Researcher: The target is a YCII-related domain-containing protein from Uliginosibacterium sp.: MKYYVIESHFEKPFETFGDIVPQHRAWLQAWYDKGVLLCSGPKSDKTGGMLVGRADDISAMQALIDGDPYHRNGLARYRIQEFDAVKKAAVLEAG

The starting binder is an antibody Fv: VH: EVQLQQSGAELVKAGASVKLSCPASGLTFTDHTMHWVKQRPEQGLEWIGRIGPKDGKTKFDPKFQGKATITADTSSNTAYLQLSSLTSEDTAVYYCARRYRLGLDYWGQGTTLTVSS VL: DIQMTQSSSSFSVSLGDRVTITCKATEDVLNYVAWYQQKPGSAPRLLISGADRLETGVPSRFSGSGSGKDYTLSITSLQTEDVATYYCQQNLLGYFTFGGGTKLEIK

Here is the predicted structure of the unmutated complex.
């Protein structure tokens, strides 16, 4: 099990995203419910977002990201950074 | 244009091993997972497994654990499928395919493997 | 292991028919579903990805829908070239499972 920090960059102004915003939020919730995404949110400068997740390898995490409505509609691009979570808080052990 | 030019047909004796190749062109090889799919005569598609060419990590359907080995050579942009301890059940067409986003959008023409007793 | 089941292995169809092929997953696959068409002697062709997105060059008479565990491929006004075998596939997290296939046969 590997951990990932995923940074997104918006390709268009957020106010133009329209109905894709609720689709993206539903996508996030489904992956939270599966325990694969752990948290996410907008960056403070509003240029994109950050996601934290876990998967067996980077190919699996890339497959997850490919289904993001923002990505599918050309609204965001992603950078994925893998890391080994050798120390983690007990809350990350919870289902 | 993306092309997956699979190796030619193989006739191999039971008990032997075979290594099938899938050279790829027209793509950035390390950006795409490569997948192998088996199809026995008059049968459906069976996913064998995939490799991430950048990190070399593989995943397999449990039915192919111990039967199949998948490798890739980034210097030649080639994915390989090795099958061991061949039996008549391994007689099939073997496809390679690349993944793009949410599907296998380019497929090789398939390699026919015939296992003789 | 996520299994994909196509309940019918074949349909008898007529040209011009509306055809609906179903696929059921053993767990929620979050619309990470693809549909493929295969004609005899040829490699499969990707038709639909993400459950409902039509791939480039695929005729608009094809459509996909579904959610959760239940997904469908529909063909409106069946044409001669649509006579083929159709496979669904889940691709959640890059681990793939194909359905057993549904062959369309002319009556």
């Amino acid at each position: 099990m590997k951990y990932y920090v995923i940074e997104s960059h918006f390709e268009k102004p957020f106010e133009t995203f329209g109905d894709i915003v609720p689709q993206h939020r539903a996508w996030l919730q489904a992956w939270y419910d599966k325990g694969v995404l752990l948290c996410s949110g907008p960056k403070s400068d509003k240029t994109g977002g950050m996601l934290v997740g876990r998967a067996d390898d980077i190919s699996a995490m890339q497959a997850l990201i490919d289904g993001d409505p923002y990505h599918r509609n050309g609204l965001a691009r992603y950078r994925i950074q893998e890391f080994d979570a050798v120390k983690k808080a007990a809350v990350l052990e919870a289902g | 244009e993306v092309q997956l030019q699979q190796s030619g047909a193989e006739l191999v004796k039971a008990g032997a091993s075979v290594k099938l190749s899938c050279p790829a062109s027209g793509l950035t090889f390390t950006d795409h997972t490569m997948h192998w799919v088996k199809q026995r005569p008059e049968q459906g598609l069976e996913w064998i497994g995939r490799i991430g060419p950048k990190d070399g990590k593989t995943k397999f359907d449990p039915k192919f654990q111990g039967k199949a080995t998948i490798t890739a050579d980034t210097s030649s942009n080639t994915a390989y499928l090795q099958l061991s301890s061949l039996t008549s059940e391994d007689t099939a067409v073997y496809y390679c395919a690349r993944r793009y986003r949410l599907g296998l959008d380019y497929w090789g023409q398939g390699t026919t493997l015939t296992v003789s007793s | 292991d996520i299994q994909m089941t196509q309940s019918s292995s074949s349909f008898s169809v007529s040209l011009g028919d509306r055809v609906t092929i179903t696929c059921k997953a053993t767990e929620d696959v979050l619309n990470y579903v693809a549909w493929y068409q295969q004609k005899p002697g040829s490699a499969p062709r990707l038709l639909i990805s993400g459950a409902d997105r039509l791939e480039t060059g695929v005729p608009s008479r094809f459509s996909g829908s579904g959610s959760g565990k239940d997904y469908t491929l529909s063909i409106t006004s069946l044409q001669t070239e649509d006579v083929a075998t159709y496979y669904c596939q889940q691709n959640l997290l890059g681990y793939f499972t194909f359905g057993g296939g549904t062959k369309l046969e002319i009556k």

Where do they meet?

Modeller: On a mostly helical surface, including target Trp31, Ala60 and Leu64 alongside charged Lys34, Asp57, Asp66 and Arg72. All structures and binding effects here are computed, not measured. HC and LC mark the binder's heavy and light chains; unprefixed residues are the target's. Numbering is sequential along each chain, and the reference is the best design so far.

Researcher: What does HC Arg99Phe/LC Leu92Trp do?

Modeller: It gives a far poorer predicted binder. In the reference, HC Arg99 forms a salt bridge with Asp66, and LC Leu92 rests against Trp31. The mutant cannot be placed reliably, so contacts cannot explain the drop.

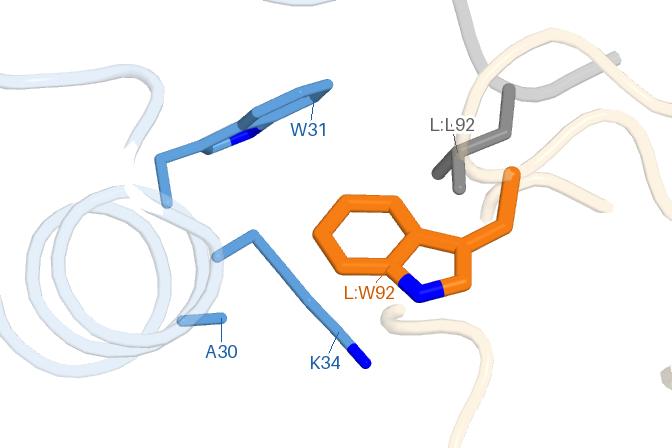
LC Leu92Trp near Ala30, Trp31 and Lys34, with the old side chain gray, the new orange and target residues blue. Here and below, any dashes link polar atoms that lie close in one sampled model; a bond that most other predictions lack is treated as absent in the text.

Researcher: And HC Arg101Ile/LC Gly94Thr?

Modeller: The modelled interaction gets much weaker. HC Ile101 still touches Asp66 but offers no complementary charge, LC Thr94 only grazes Ala60, and HC Lys57 leaves Asp57. Either swap could be responsible.

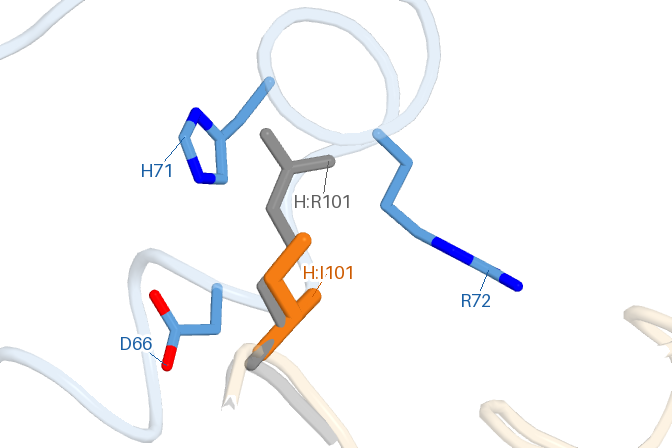
HC Arg101Ile with Asp66, His71 and Arg72.

Researcher: What about LC Leu92Met?

Modeller: It is a better predicted binder and becomes the reference. This CDR-L3 side chain keeps Trp31 and adds Lys34, while LC Leu93 gains Val36, though HC Arg101 loses its Asp66 packing. Flexible, unbranched methionine probably fits this surface better.

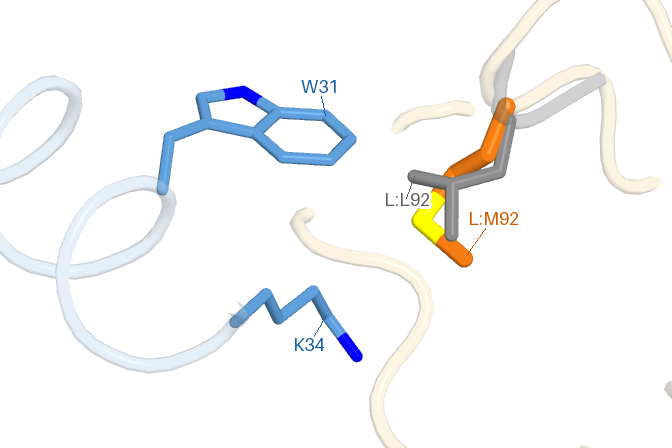
LC Leu92Met with Trp31 and Lys34.

Researcher: HC Thr33His/LC Leu30Trp?

Modeller: That pair is expected to hurt. HC His33 gains a hydrogen bond to Asp57, but LC Trp30 trades Trp31 and Lys34 for Ala26 and Trp27. The binder shifts, perhaps to accommodate the larger rings, and HC Arg50 switches its salt bridge from Asp57 to Asp56.

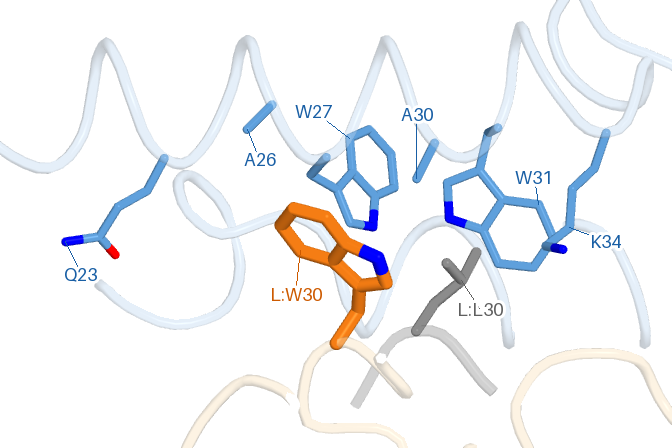
LC Leu30Trp with Ala26, Trp27, Ala30, Trp31 and Lys34.

Researcher: How does LC Tyr32Asn fare?

Modeller: It is inferior by the score. The CDR-L1 tyrosine lies against Trp31, Leu64 and Gly67, and hydrogen-bonds to Trp27, Trp31 and the Leu64 backbone. Asparagine merely brushes Trp31, apparently too short to replace the ring and its hydroxyl.

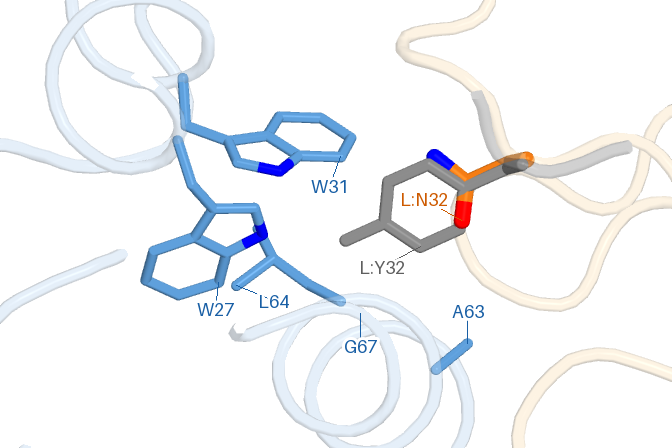
LC Tyr32Asn with Trp27, Trp31, Leu64 and Gly67.

Researcher: And HC Thr33Asp/HC Gly52Asn?

Modeller: The modelled interaction gets stronger, and both swaps join the reference. These CDR-H1 and CDR-H2 positions go from hardly reaching Ser59 to each hydrogen-bonding with it, and HC Arg101 regains Asp66. Short polar side chains plausibly suit the serine, though their contributions cannot be separated.

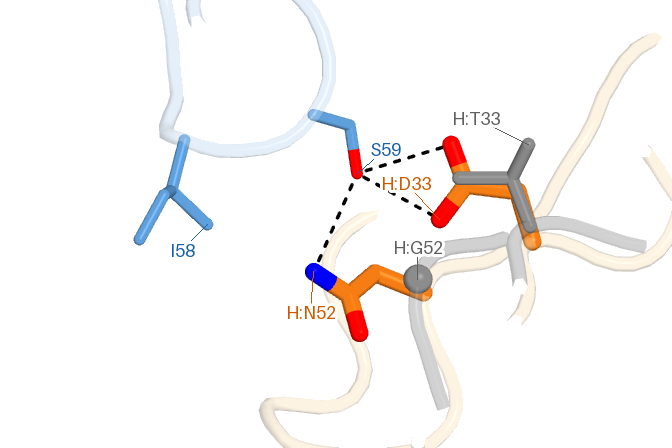
HC Thr33Asp/HC Gly52Asn with Ile58 and Ser59.

Researcher: What happens with LC Asp52Glu/LC Gly94Pro?

Modeller: Predicted binding is much poorer. LC Glu52 keeps the Arg72 salt bridge, but LC Pro94 makes no lasting contact. Hydrogen bonds from LC Asp28 to Lys34 and LC Arg53 to Arg72 disappear. Proline may distort CDR-L3, or the longer acid may displace its neighbours.

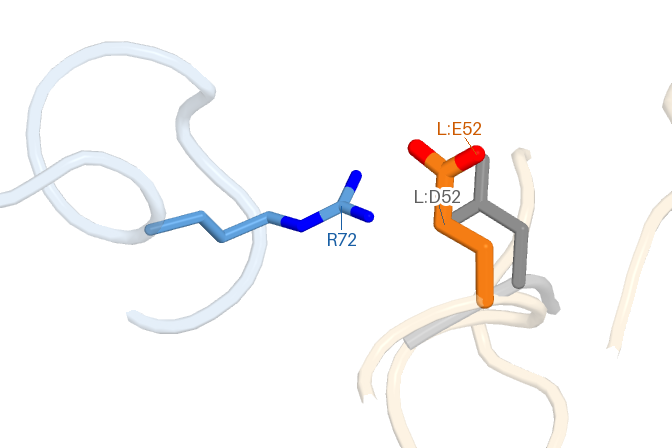
LC Asp52Glu with Arg72.

Researcher: HC Arg99Thr/LC Tyr32Ser?

Modeller: This mutant is a poorer predicted binder. Neither shorter side chain holds onto the target, so the Asp66 salt bridge and the tyrosine's network vanish together. HC Leu102 also loses Gly67 and Arg72.

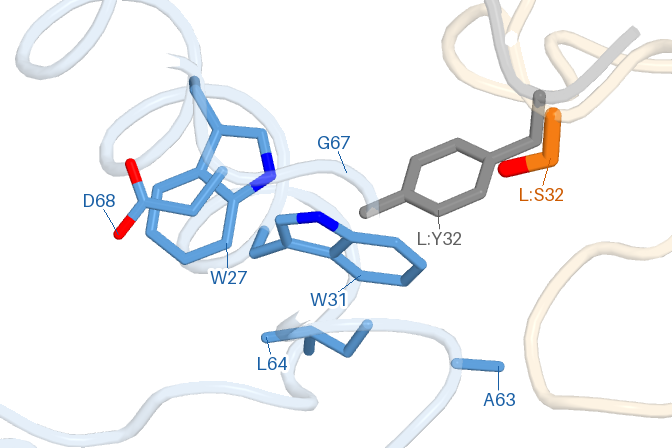
LC Tyr32Ser with Trp27, Trp31, Leu64 and Gly67.

Researcher: What about LC Met92Pro/LC Leu93Ile?

Modeller: By the score, it is inferior. LC Pro92 gives up Trp31 and Lys34, while LC Ile93 keeps Trp31 but loses Val36, Ala60 and Leu64. Both remain nonpolar, which suggests that shape matters on this patch.

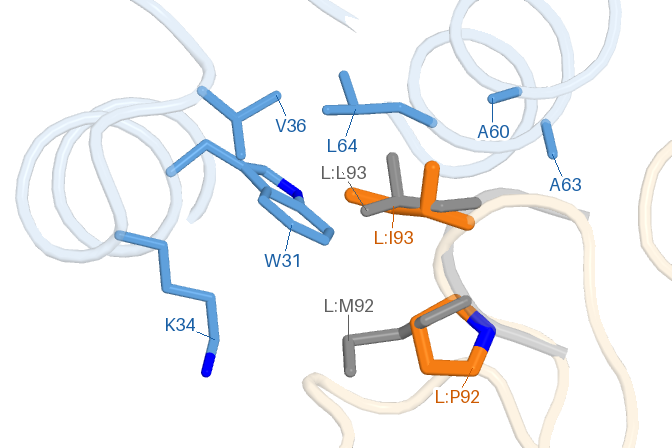
LC Met92Pro/LC Leu93Ile with Trp31, Lys34, Val36, Ala60 and Leu64.

Researcher: And LC Gly94Leu?

Modeller: Predicted binding is about unchanged, so the reference stays. Leucine settles against Ser59 and Ala63, but HC Arg99 loses Ala63, and both HC Leu102 and LC Arg53 give up contacts with Arg72. Gains and losses seem to cancel.

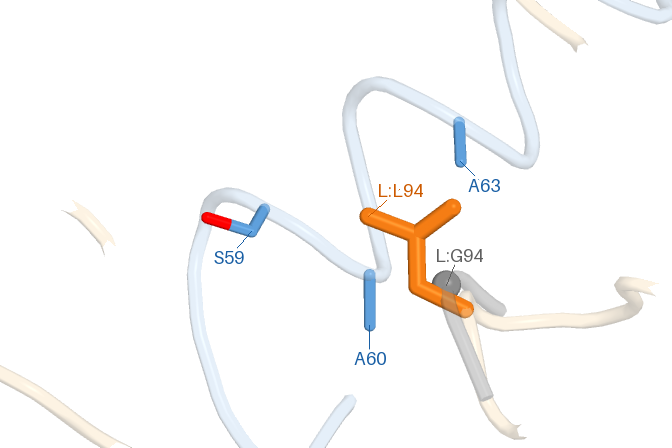
LC Gly94Leu with Ser59, Ala60 and Ala63.

Researcher: HC Leu102Arg/LC Tyr32Val?

Modeller: It is expected to hurt greatly. The swaps replace a leucine lying against Asp66, Gly67 and Arg72, and remove the tyrosine's ring and hydroxyl. No dependable structure emerges, so the new contacts are unknown.

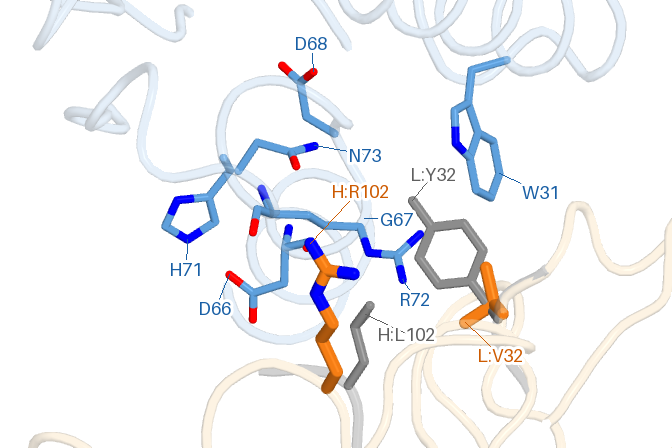
HC Leu102Arg/LC Tyr32Val laid onto the reference pose, with Trp31, Asp66, Gly67 and Arg72.

Researcher: How about HC Leu102Arg/LC Arg53Phe?

Modeller: The modelled interaction weakens. HC Arg102 touches Asp66 and Arg72, but brings its positive charge close to the latter. In CDR-L2, LC Phe53 loses the hydrogen bond to the Arg72 backbone. Repulsion and the missing bond may both contribute.

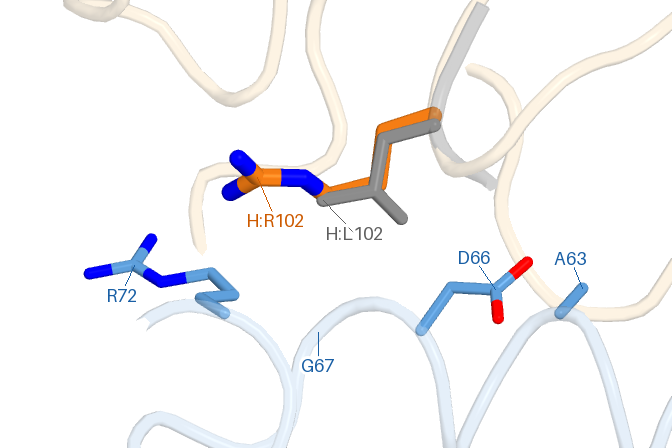
HC Leu102Arg with Asp66, Gly67 and Arg72.

Researcher: And HC Arg99Tyr/LC Leu30Val?

Modeller: It is superior by the score and becomes the reference. In CDR-H3, HC Tyr99 replaces the Asp66 salt bridge with a hydrogen bond and gives up Ala63. LC Val30 keeps Ala30 and Lys34 but loses Trp31. These contacts don't readily explain the gain, and neither swap can take sole credit.

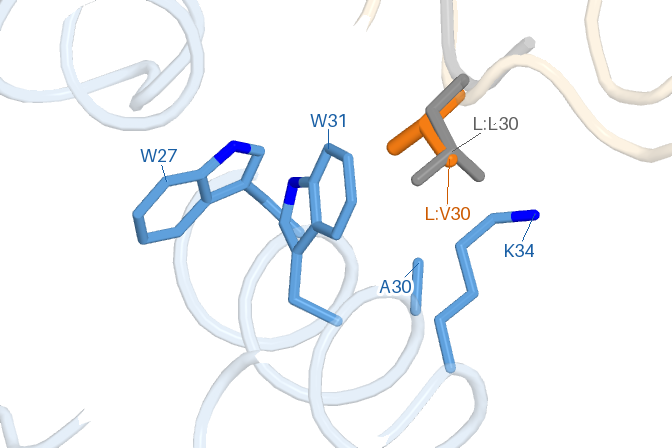
LC Leu30Val with Ala30, Trp31 and Lys34.

Researcher: What does HC Tyr99Gly/LC Asn91Gln do?

Modeller: It makes a poorer predicted binder. HC Gly99 loses the Asp66 hydrogen bond, and LC Val30 slips off Lys34. LC position 91 only skims Ala63 either way, so the missing tyrosine is a plausible, unproven cause.

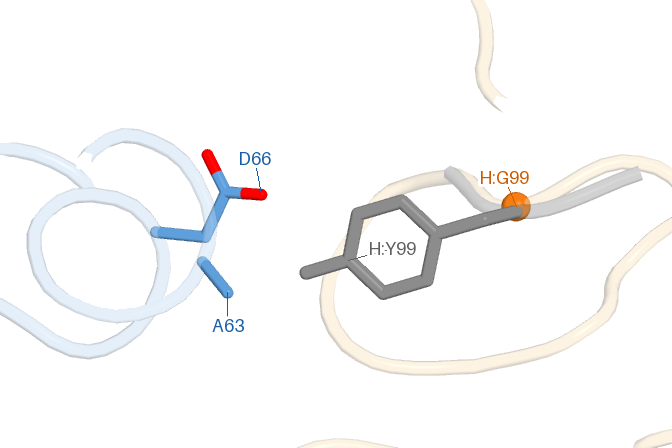
HC Tyr99Gly with Ala63 and Asp66.

Researcher: HC Arg50Tyr/LC Gly50Glu?

Modeller: That mutant is far inferior by the score. In the reference, HC Arg50 pairs with Asp57, and the LC Gly50 backbone hydrogen-bonds to Arg72. Losing the charge pair or crowding the glycine's site could matter, but the mutant's placement is too uncertain to tell.

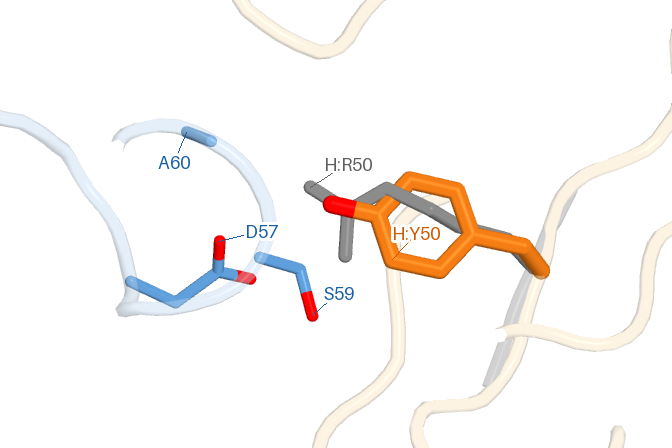
HC Arg50Tyr laid onto the reference pose, with Asp57, Ser59 and Ala60.

Researcher: And HC Arg101Lys?

Modeller: The modelled interaction is essentially level, and the reference stands. Both side chains are positive and only graze Asp66 and His71, so there is probably little to gain or lose.

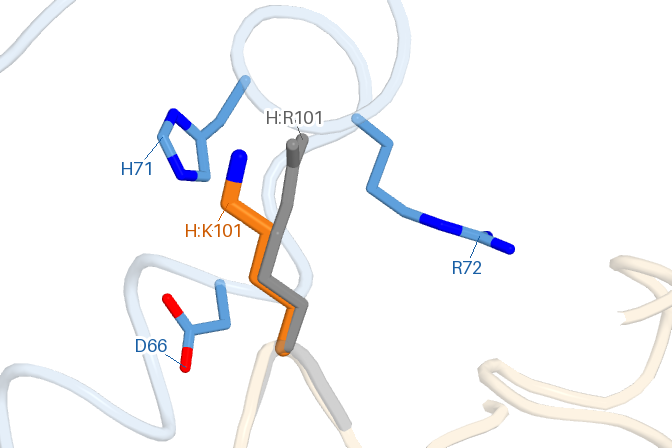
HC Arg101Lys with Asp66, His71 and Arg72.

Researcher: What about LC Tyr32Met/LC Leu93Ser?

Modeller: It is expected to hurt badly. LC Met32 touches Trp31 and Ala63 but makes none of the tyrosine's hydrogen bonds. Small, polar LC Ser93 abandons Trp31, Val36, Ala60 and Leu64, presumably leaving that hydrophobic patch poorly covered.

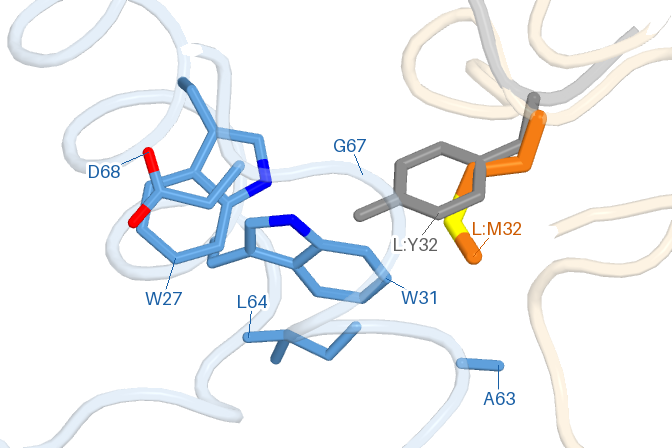
LC Tyr32Met with Trp27, Trp31, Ala63 and Leu64.

Researcher: Which design is best overall?

Modeller: The one carrying HC Thr33Asp/HC Gly52Asn/HC Arg99Tyr and LC Leu30Val/LC Leu92Met: VH: EVQLQQSGAELVKAGASVKLSCPASGLTFTDHDMHWVKQRPEQGLEWIGRINPKDGKTKFDPKFQGKATITADTSSNTAYLQLSSLTSEDTAVYYCARYYRLGLDYWGQGTTLTVSS VL: DIQMTQSSSSFSVSLGDRVTITCKATEDVVNYVAWYQQKPGSAPRLLISGADRLETGVPSRFSGSGSGKDYTLSITSLQTEDVATYYCQQNMLGYFTFGGGTKLEIK

It is a far better predicted binder than the start, with a confidently modelled interface.

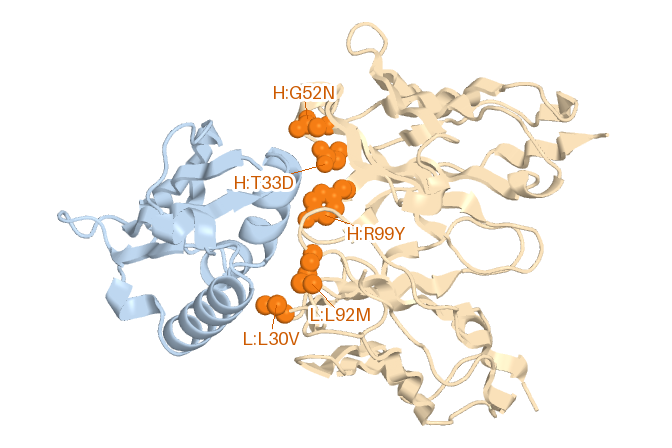
The final complex, target pale blue and binder pale orange, with side chains that differ from the start as orange spheres.

Researcher: So what does this target want from a binder?

Modeller: The predictions favor close coverage of the surface around Trp31 and Leu64. LC Tyr32 supplies an aromatic ring and hydrogen bonds, LC Met92 adds flexible nonpolar packing, and LC Leu93 reaches Val36 and Ala60. Single swaps support the first two, while evidence for the leucine, and for compact LC Val30 nearby, comes from pairs.

Around that patch, they favor matched polar partners: short hydrogen-bonding HC Asp33 and HC Asn52 for Ser59, HC Tyr99 for Asp66, positive HC Arg50 for Asp57, and negative LC Asp52 for Arg72. Nonpolar HC Leu102 covers Asp66 and Gly67.

They argue against replacing LC Tyr32. Less certainly, since these swaps come paired, they disfavor tryptophan at LC 30 or 92, proline at LC 92 or 94, small residues at HC 99, and arginine at HC 102 beside Arg72.